# Side-chain substitutions in a minibinder against a winged helix-turn-helix protein

Target, a winged helix-turn-helix domain-containing protein from Fusobacteriales: MKYSFEKTGAAAGKVWNYLNENGATGIKAMVDNSELKKDEVLLALGWLFREEKIGSEKKGRTIVFFLK

Starting binder, 81 residues: NEEEEEEEEEEVDPEDREEYIEMIAFMVYKGAILRFEEEGGGKLSKSERRAIKRSVAKEAAEDFGVSVKEILKAIRKIESQ

The predicted pose of the binder on its target:
């Protein structure tokens, strides 16, 4: 897959919606329960982080992400 | 557990910690590279990549509570793939 700025932006919207519907959740859950591949989820999260739309928190032995 | 609080919380498994750091590095580094290459219309130079790596590693270290060195190591691993 070539770099697709537009596709990464679309993936960011899907991840945002997932967090909105499900609350704080981890990467594995997002990959398992979305149409996105792991790489797409990670790029979407990076996108949202740089736009300051999400935060992260250590929860036990994992990390969860949540909407700001 | 008198004076030194060696563990204030459940310890993170070393393998889980390494995986977590790799995911953070991928998230911040690949996203940044994609953005800059799209805006620049092509591949970034070596010096541009180095500047981006340093910038995202410092920011991620603060945001996620990991070391800059750990993030940079994970980025090198990503680049070797």
């Amino acid at each position: 897959m070539k770099y697709s700025f537009e596709k990464t932006g679309a993936a960011a919207g899907k991840v945002w919606n997932y967090l909105n519907e499900n609350g704080a959740t981890g990467i594995k859950a997002m990959v398992d329960n979305s149409e996105l591949k792991k790489d797409e989820v990670l790029l979407a999260l990076g996108w949202l982080f740089r736009e300051e739309k999400i935060g992260s928190e250590k929860k036990g032995r994992t990390i969860v992400f949540f909407l700001k | 557990n008198e004076e030194e609080e060696e563990e204030e919380e459940e310890e993170v498994d070393p393998e889980d910690r390494e995986e977590y750091i790799e995911m953070i590095a991928f998230m911040v580094y690949k996203g940044a590279i994609l953005r800059f290459e799209e805006e620049g219309g092509g591949k970034l130079s070596k010096s541009e990549r180095r500047a981006i790596k340093r910038s995202v590693a410092k920011e991620a270290a603060e945001d996620f509570g990991v070391s800059v060195k750990e993030i940079l190591k994970a980025i090198r691993k990503i680049e070797s793939q």

The site combines a nonpolar helical surface of the target (Phe5, Ile27, Leu42, Leu43, Leu45, Phe49) with strand residue Ile63 and charged residues including Arg50. The binder lays helix 2 across it, while helix 3 adds Phe64 against target Phe49 and Glu59 against target Arg50.

All structures and binding outcomes here are computed, with no experimental measurement behind them. Each variant is compared with the reference, the best design up to that point, which is initially the starting binder.

## Glu11→Gln

Glu11→Gln, compared with the reference, is predicted to preserve affinity. Binder Glu11, in helix 1, only grazes target Arg61, and the neutral amide finds no lasting partner, so this charge appears dispensable. The reference is unchanged.

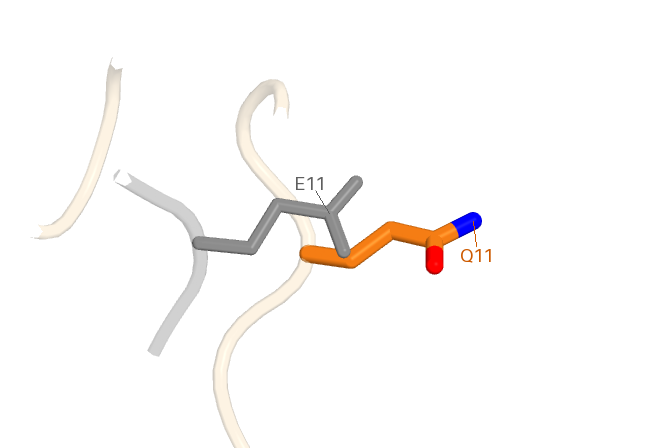
Glu11→Gln, with the old binder overlaid on the new pose and no target residue near enough to draw; close-ups show old side chains in gray, new ones in orange and target residues in blue. Dashes in these pictures mark polar contacts in a single prediction; the text follows the consensus of the predictions, so the two can differ.

## Met27→Ala

The binder bearing Met27→Ala performs like the reference in the model. In helix 2, methionine covers target Leu42, Leu45, Gly46 and Phe49, whereas alanine reaches only Gly46. Binder Met23 also leaves target Ile27. New contacts from binder Glu10, Asp16 and Glu19 to target Lys58, Thr62 and Lys38, respectively, may offset these losses. Met27 stays.

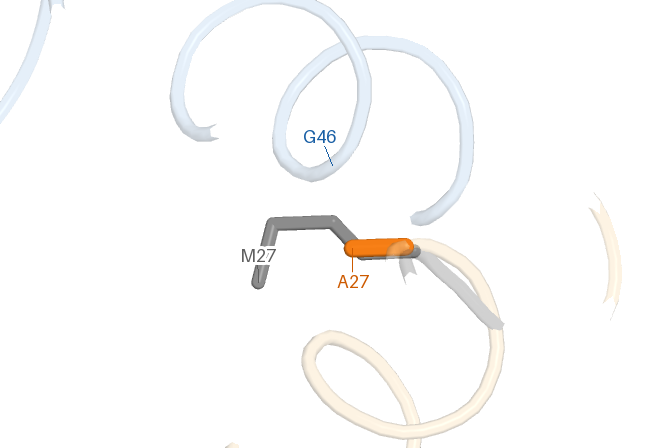
Met27→Ala beside target Gly46, with the old binder overlaid on the new pose.

## Tyr20→Ser/Glu37→Ile

Here Tyr20→Ser/Glu37→Ile lowers predicted binding, and the complex cannot be modelled reliably. Both positions lie in helix 2, where Tyr20 rests against target Ile63 and Glu37 has no stable partner. Loss of the aromatic ring is a plausible cause, but the two effects cannot be separated. Neither substitution is kept.

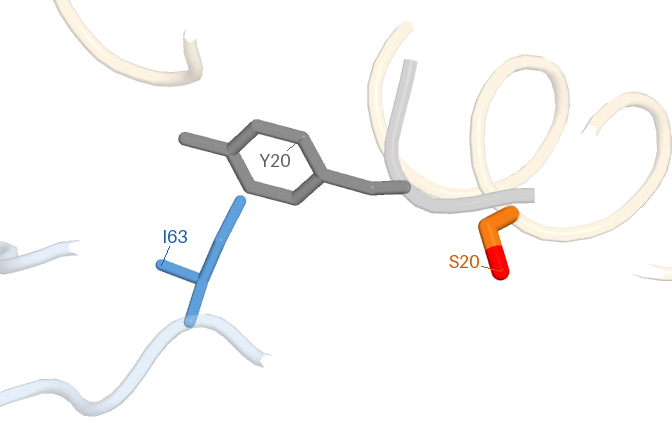
Tyr20→Ser beside target Ile63.

## Glu8→Trp/Asp16→Glu

If the binder takes on Glu8→Trp/Asp16→Glu, its engagement with the target will likely be preserved. Trp8 gives helix 1 a new contact with target Lys58, while Glu16, in helix 2, loses the aspartate's marginal contact with target Arg61. Both changes seem peripheral, and neither is adopted.

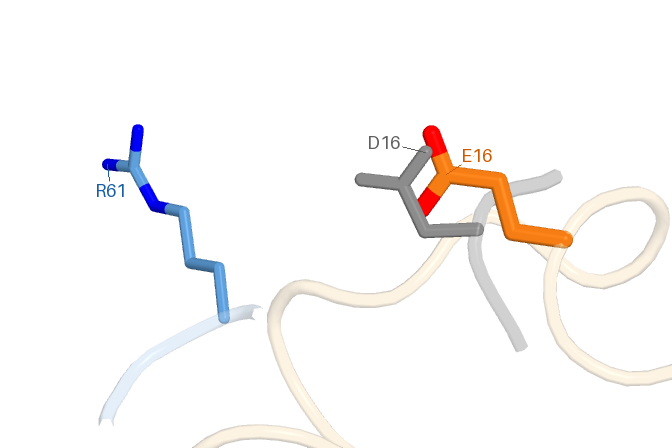
Asp16→Glu beside target Arg61.

## Glu9→Arg

Following Glu9→Arg, the binder is expected to bind about as strongly as before. The helix 1 glutamate only brushes target Lys58, and arginine makes no persistent contact, which may explain why reversing the charge matters little. Glu9 stays.

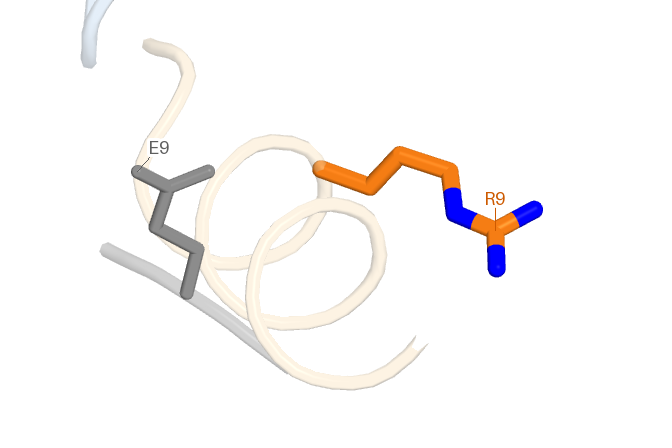
Glu9→Arg, with the old binder overlaid on the new pose and no target residue within drawing range.

## Glu9→Asp

When Glu9→Asp is introduced into the reference, modelled binding holds steady. The shorter acid also gives up the faint contact with target Lys58, suggesting that neither length nor charge is important here. The reference is retained.

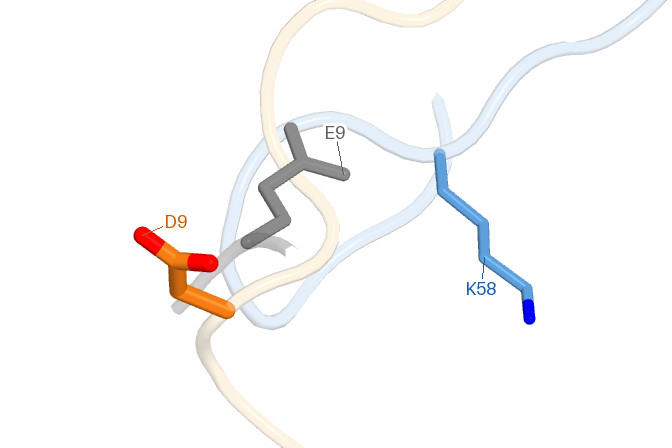
Glu9→Asp near target Lys58.

## Glu38→Arg/Glu59→Asn

Glu38→Arg/Glu59→Asn is predicted to leave affinity about level with the reference. Arg38, in helix 2, lies against target Phe5 as the glutamate does. Asn59, in helix 3, forfeits the salt bridge to target Arg50, while binder Val12 and Tyr20 gain contacts with target Arg61 and Phe65, respectively. That bridge is either minor or compensated. The pair is set aside.

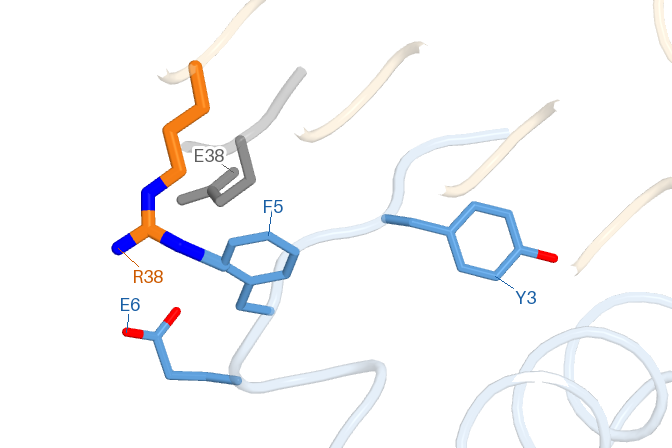
Glu38→Arg with target Tyr3, Phe5 and Glu6.

## Arg35→Tyr/Glu38→His

The binder bearing Arg35→Tyr/Glu38→His outperforms the reference in the model. Binder Arg35 touches target Phe5 but brings a positive charge close to target Arg50. Tyrosine keeps the Phe5 contact and settles against Arg50, and His38 remains on Phe5. The backbone of binder Gly31 gains a hydrogen bond to Arg50, although binder Met27 leaves target Gly46.

Replacing charge repulsion with an aromatic face, which suits a guanidinium group, is a reasonable explanation, but neither substitution is tested alone. This variant becomes the reference.

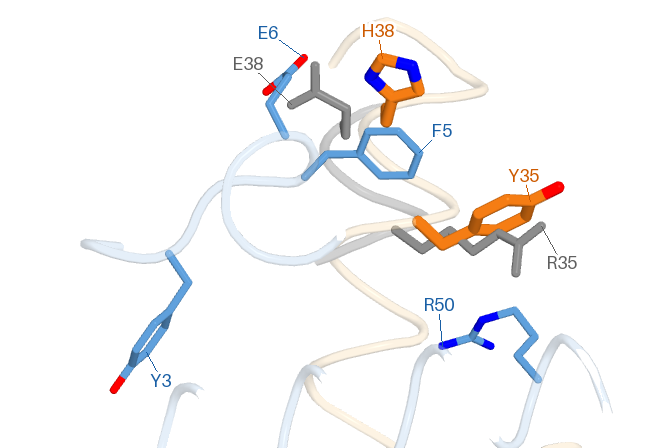
Arg35→Tyr/Glu38→His with target Tyr3, Phe5, Glu6 and Arg50.

## Asp16→Glu/Leu34→Thr

Here Asp16→Glu/Leu34→Thr lowers predicted binding. In the current reference, Asp16 forms a salt bridge with target Arg61, which Glu16 does not maintain. Leu34, in helix 2, fits against target Tyr3, Ser4 and Leu43, whereas the smaller, polar threonine reaches only Phe5. The hydrogen bond from binder Gly31 also disappears. Either substitution could be responsible, and both are dropped.

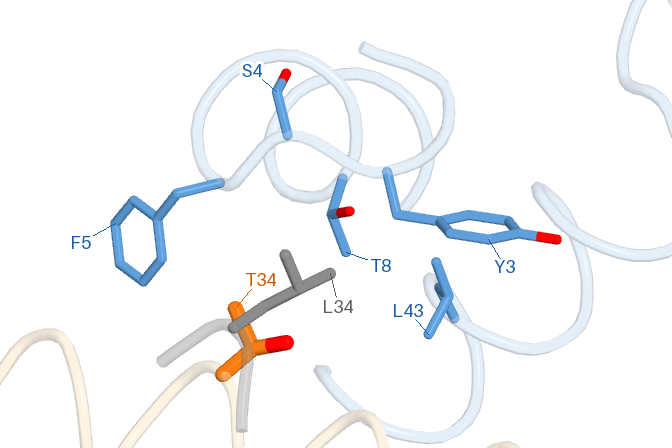
Leu34→Thr among target Tyr3, Ser4, Phe5, Thr8 and Leu43.

## Asp13→Glu/Ala32→Val

If the binder takes on Asp13→Glu/Ala32→Val, its engagement will likely be severely impaired, and no dependable pose emerges. Asp13, in a loop, lightly touches target Arg61, and Ala32, in helix 2, just reaches target Arg50. Such slight contacts do not explain the decline, though a β-branched valine could crowd the interface or destabilize the helix. The reference stands.

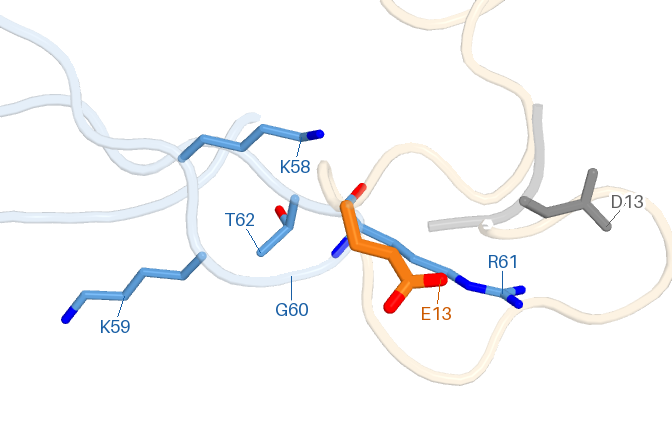
Asp13→Glu near target Lys58, Lys59, Gly60, Arg61 and Thr62, with the variant overlaid on the earlier pose.

## Phe36→Glu

Following Phe36→Glu, the binder is expected to bind much more strongly. The helix 2 phenylalanine has no stable contact with the target, while glutamate forms a salt bridge with target Arg50. Binder Ala32 now also rests on Arg50, and binder Leu34 and Tyr35 reach target Trp47. The Asp16 salt bridge and Gly31 hydrogen bond are lost.

The gain probably reflects both the new charge pair and a closer seating of this part of helix 2. This variant becomes the reference.

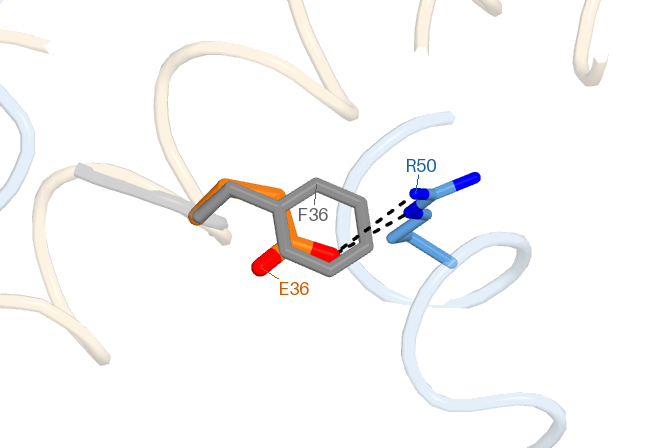
Phe36→Glu beside target Arg50, with the old binder overlaid on the new pose.

## Glu8→Trp

When Glu8→Trp alone is introduced into the reference, modelled binding holds steady. Neither side chain engages the target consistently from this helix 1 position, so the large ring appears to add nothing. Glu8 stays.

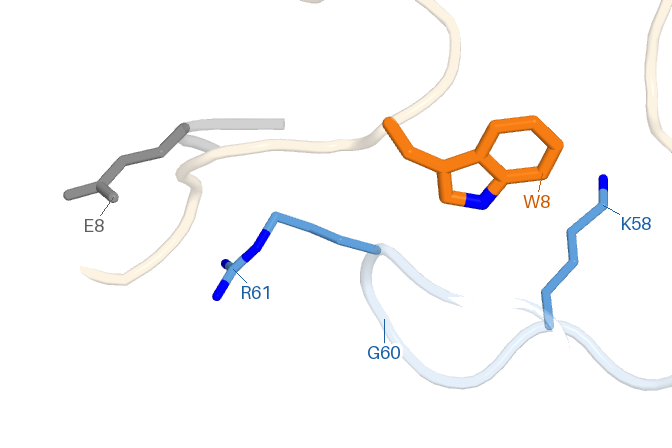
Glu8→Trp near target Lys58, Gly60 and Arg61, with the old binder overlaid on the new pose.

## Leu34→His

Leu34→His, compared with the reference, is predicted to reduce affinity sharply. Leucine now nestles among target Tyr3, Ser4, Phe5, Thr8, Leu43 and Trp47. Histidine forms hydrogen bonds to Thr8 and the Ser4 backbone but loses Tyr3 and Leu43. Binder Ala32 and Ser55 also release target Arg50, while binder Val12 gains target Arg61.

As with the threonine variant, a polar replacement fails to reach Leu43, suggesting that nonpolar fit matters more here than added hydrogen bonds. Leu34 is retained.

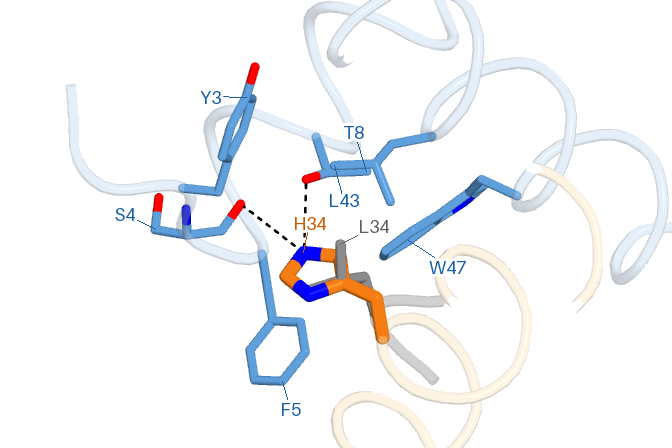
Leu34→His among target Tyr3, Ser4, Phe5, Thr8, Leu43 and Trp47.

## His38→Tyr

The binder bearing His38→Tyr performs like the reference in the model. Both rings lie against target Phe5 and Trp47, so they appear interchangeable, and a new contact between binder Glu8 and target Arg61 brings no evident benefit. His38 stays.

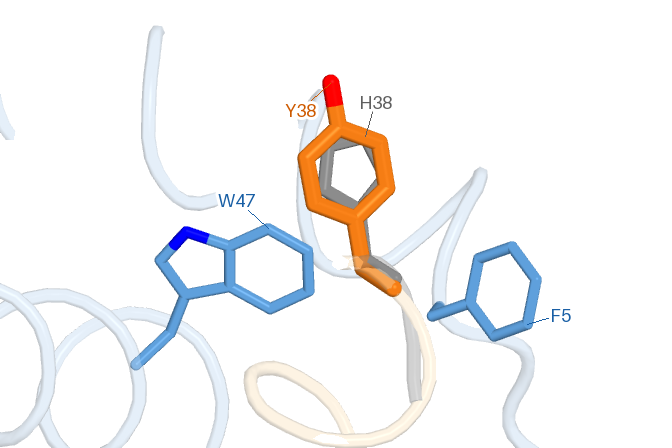
His38→Tyr against target Phe5 and Trp47.

## Glu37→Ala

Here Glu37→Ala keeps predicted binding steady. Glu37 touches target Phe5 in this reference, and alanine does too, implying that the carboxylate is unnecessary. Binder Glu36 additionally presses against target Arg50. The reference is unchanged.

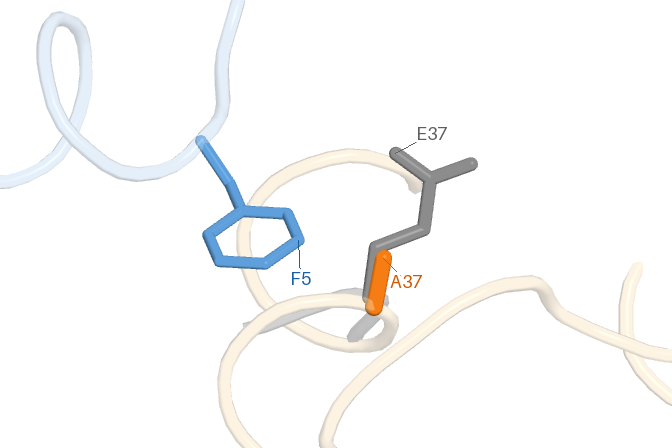
Glu37→Ala beside target Phe5.

## Tyr35→Asp/Glu37→Ile

If the binder takes on Tyr35→Asp/Glu37→Ile, its engagement will likely be greatly impaired. Tyr35 spans target Trp47, Arg50 and Glu51, whereas aspartate offers only a salt bridge to Arg50, and Ile37 loses target Phe5. The binder shifts, pulling its Leu34 off target Leu43 and Trp47 and its Ala32 off Arg50, despite new contacts with target Arg61 and Lys38.

A charge pair may be a poor exchange for broad aromatic contact, but Ile37, present in both pairs that include it with a predicted loss, could share responsibility. Neither is kept.

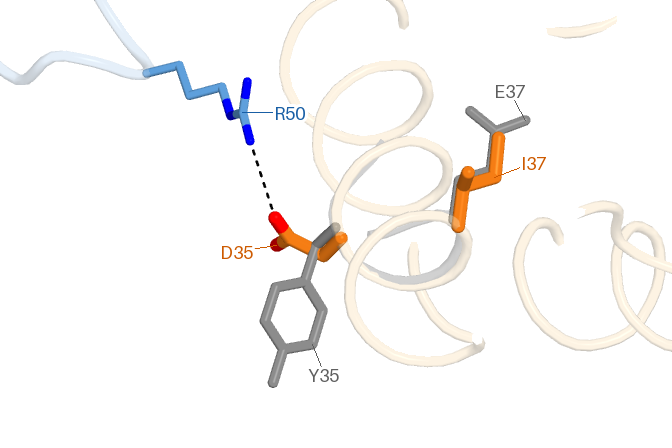
Tyr35→Asp/Glu37→Ile with target Arg50, with the old binder overlaid on the new pose.

## Val56→Thr

Following Val56→Thr, the binder is expected to bind far more weakly. Val56, in helix 3, makes only glancing contact with target Arg50, and threonine makes no steady contact. The pose again shifts, with the same losses at binder Ala32 and Leu34, while binder Glu19 and Tyr35 gain target Lys38 and Phe5, respectively.

Valine's direct contact is too slight to explain this. Replacing a methyl with a hydroxyl may instead disturb the packing of the binder's own helices. Val56 stays.

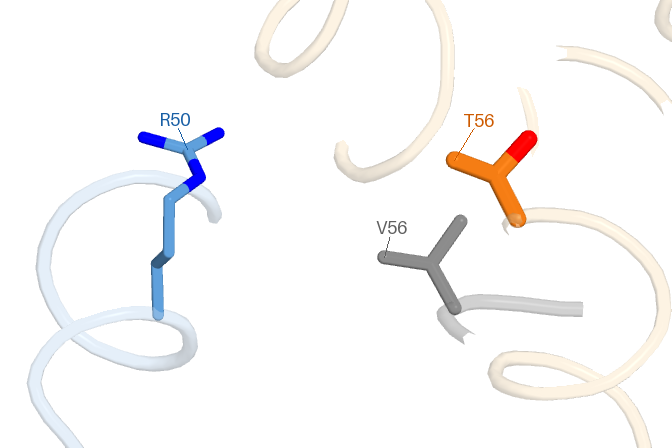
Val56→Thr near target Arg50.

## The final design and what the target favors

The best design carries Arg35→Tyr/Phe36→Glu/Glu38→His. It has a confidently modelled interface and is predicted to bind far better than the starting binder.

Final sequence: NEEEEEEEEEEVDPEDREEYIEMIAFMVYKGAILYEEHEGGGKLSKSERRAIKRSVAKEAAEDFGVSVKEILKAIRKIESQ

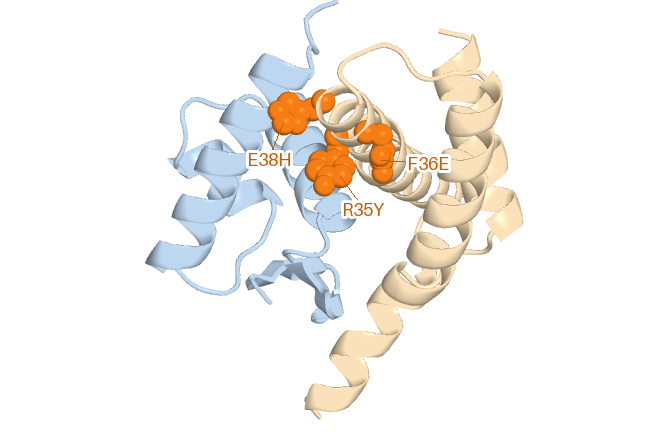
The final complex, with the target in pale blue, the binder in pale orange and the substituted side chains as orange spheres.

The predictions favor a binder that seats helix 2 closely against target Phe5, Leu43, Trp47 and Arg50. Binder position 34 is best served by nonpolar leucine, and position 36 by an acid that pairs with Arg50. An aromatic ring appears to suit position 35, and histidine or tyrosine serves at 38. Binder Tyr20, Met23, Phe26, Met27 and Phe64 cover the remaining nonpolar surface, although Met27 tolerates alanine in the starting design. From helix 3, Ile52 and Ser55 help enclose target Arg50.

The models disfavor polar residues at binder positions 34 and 56. Less certainly, because the evidence comes from paired substitutions, they argue against a positive charge at 35, small side chains at 20 or 35, and β-branched residues at 32 or 37. The changes tried at helix 1 positions 8, 9 and 11 offer no predicted gain.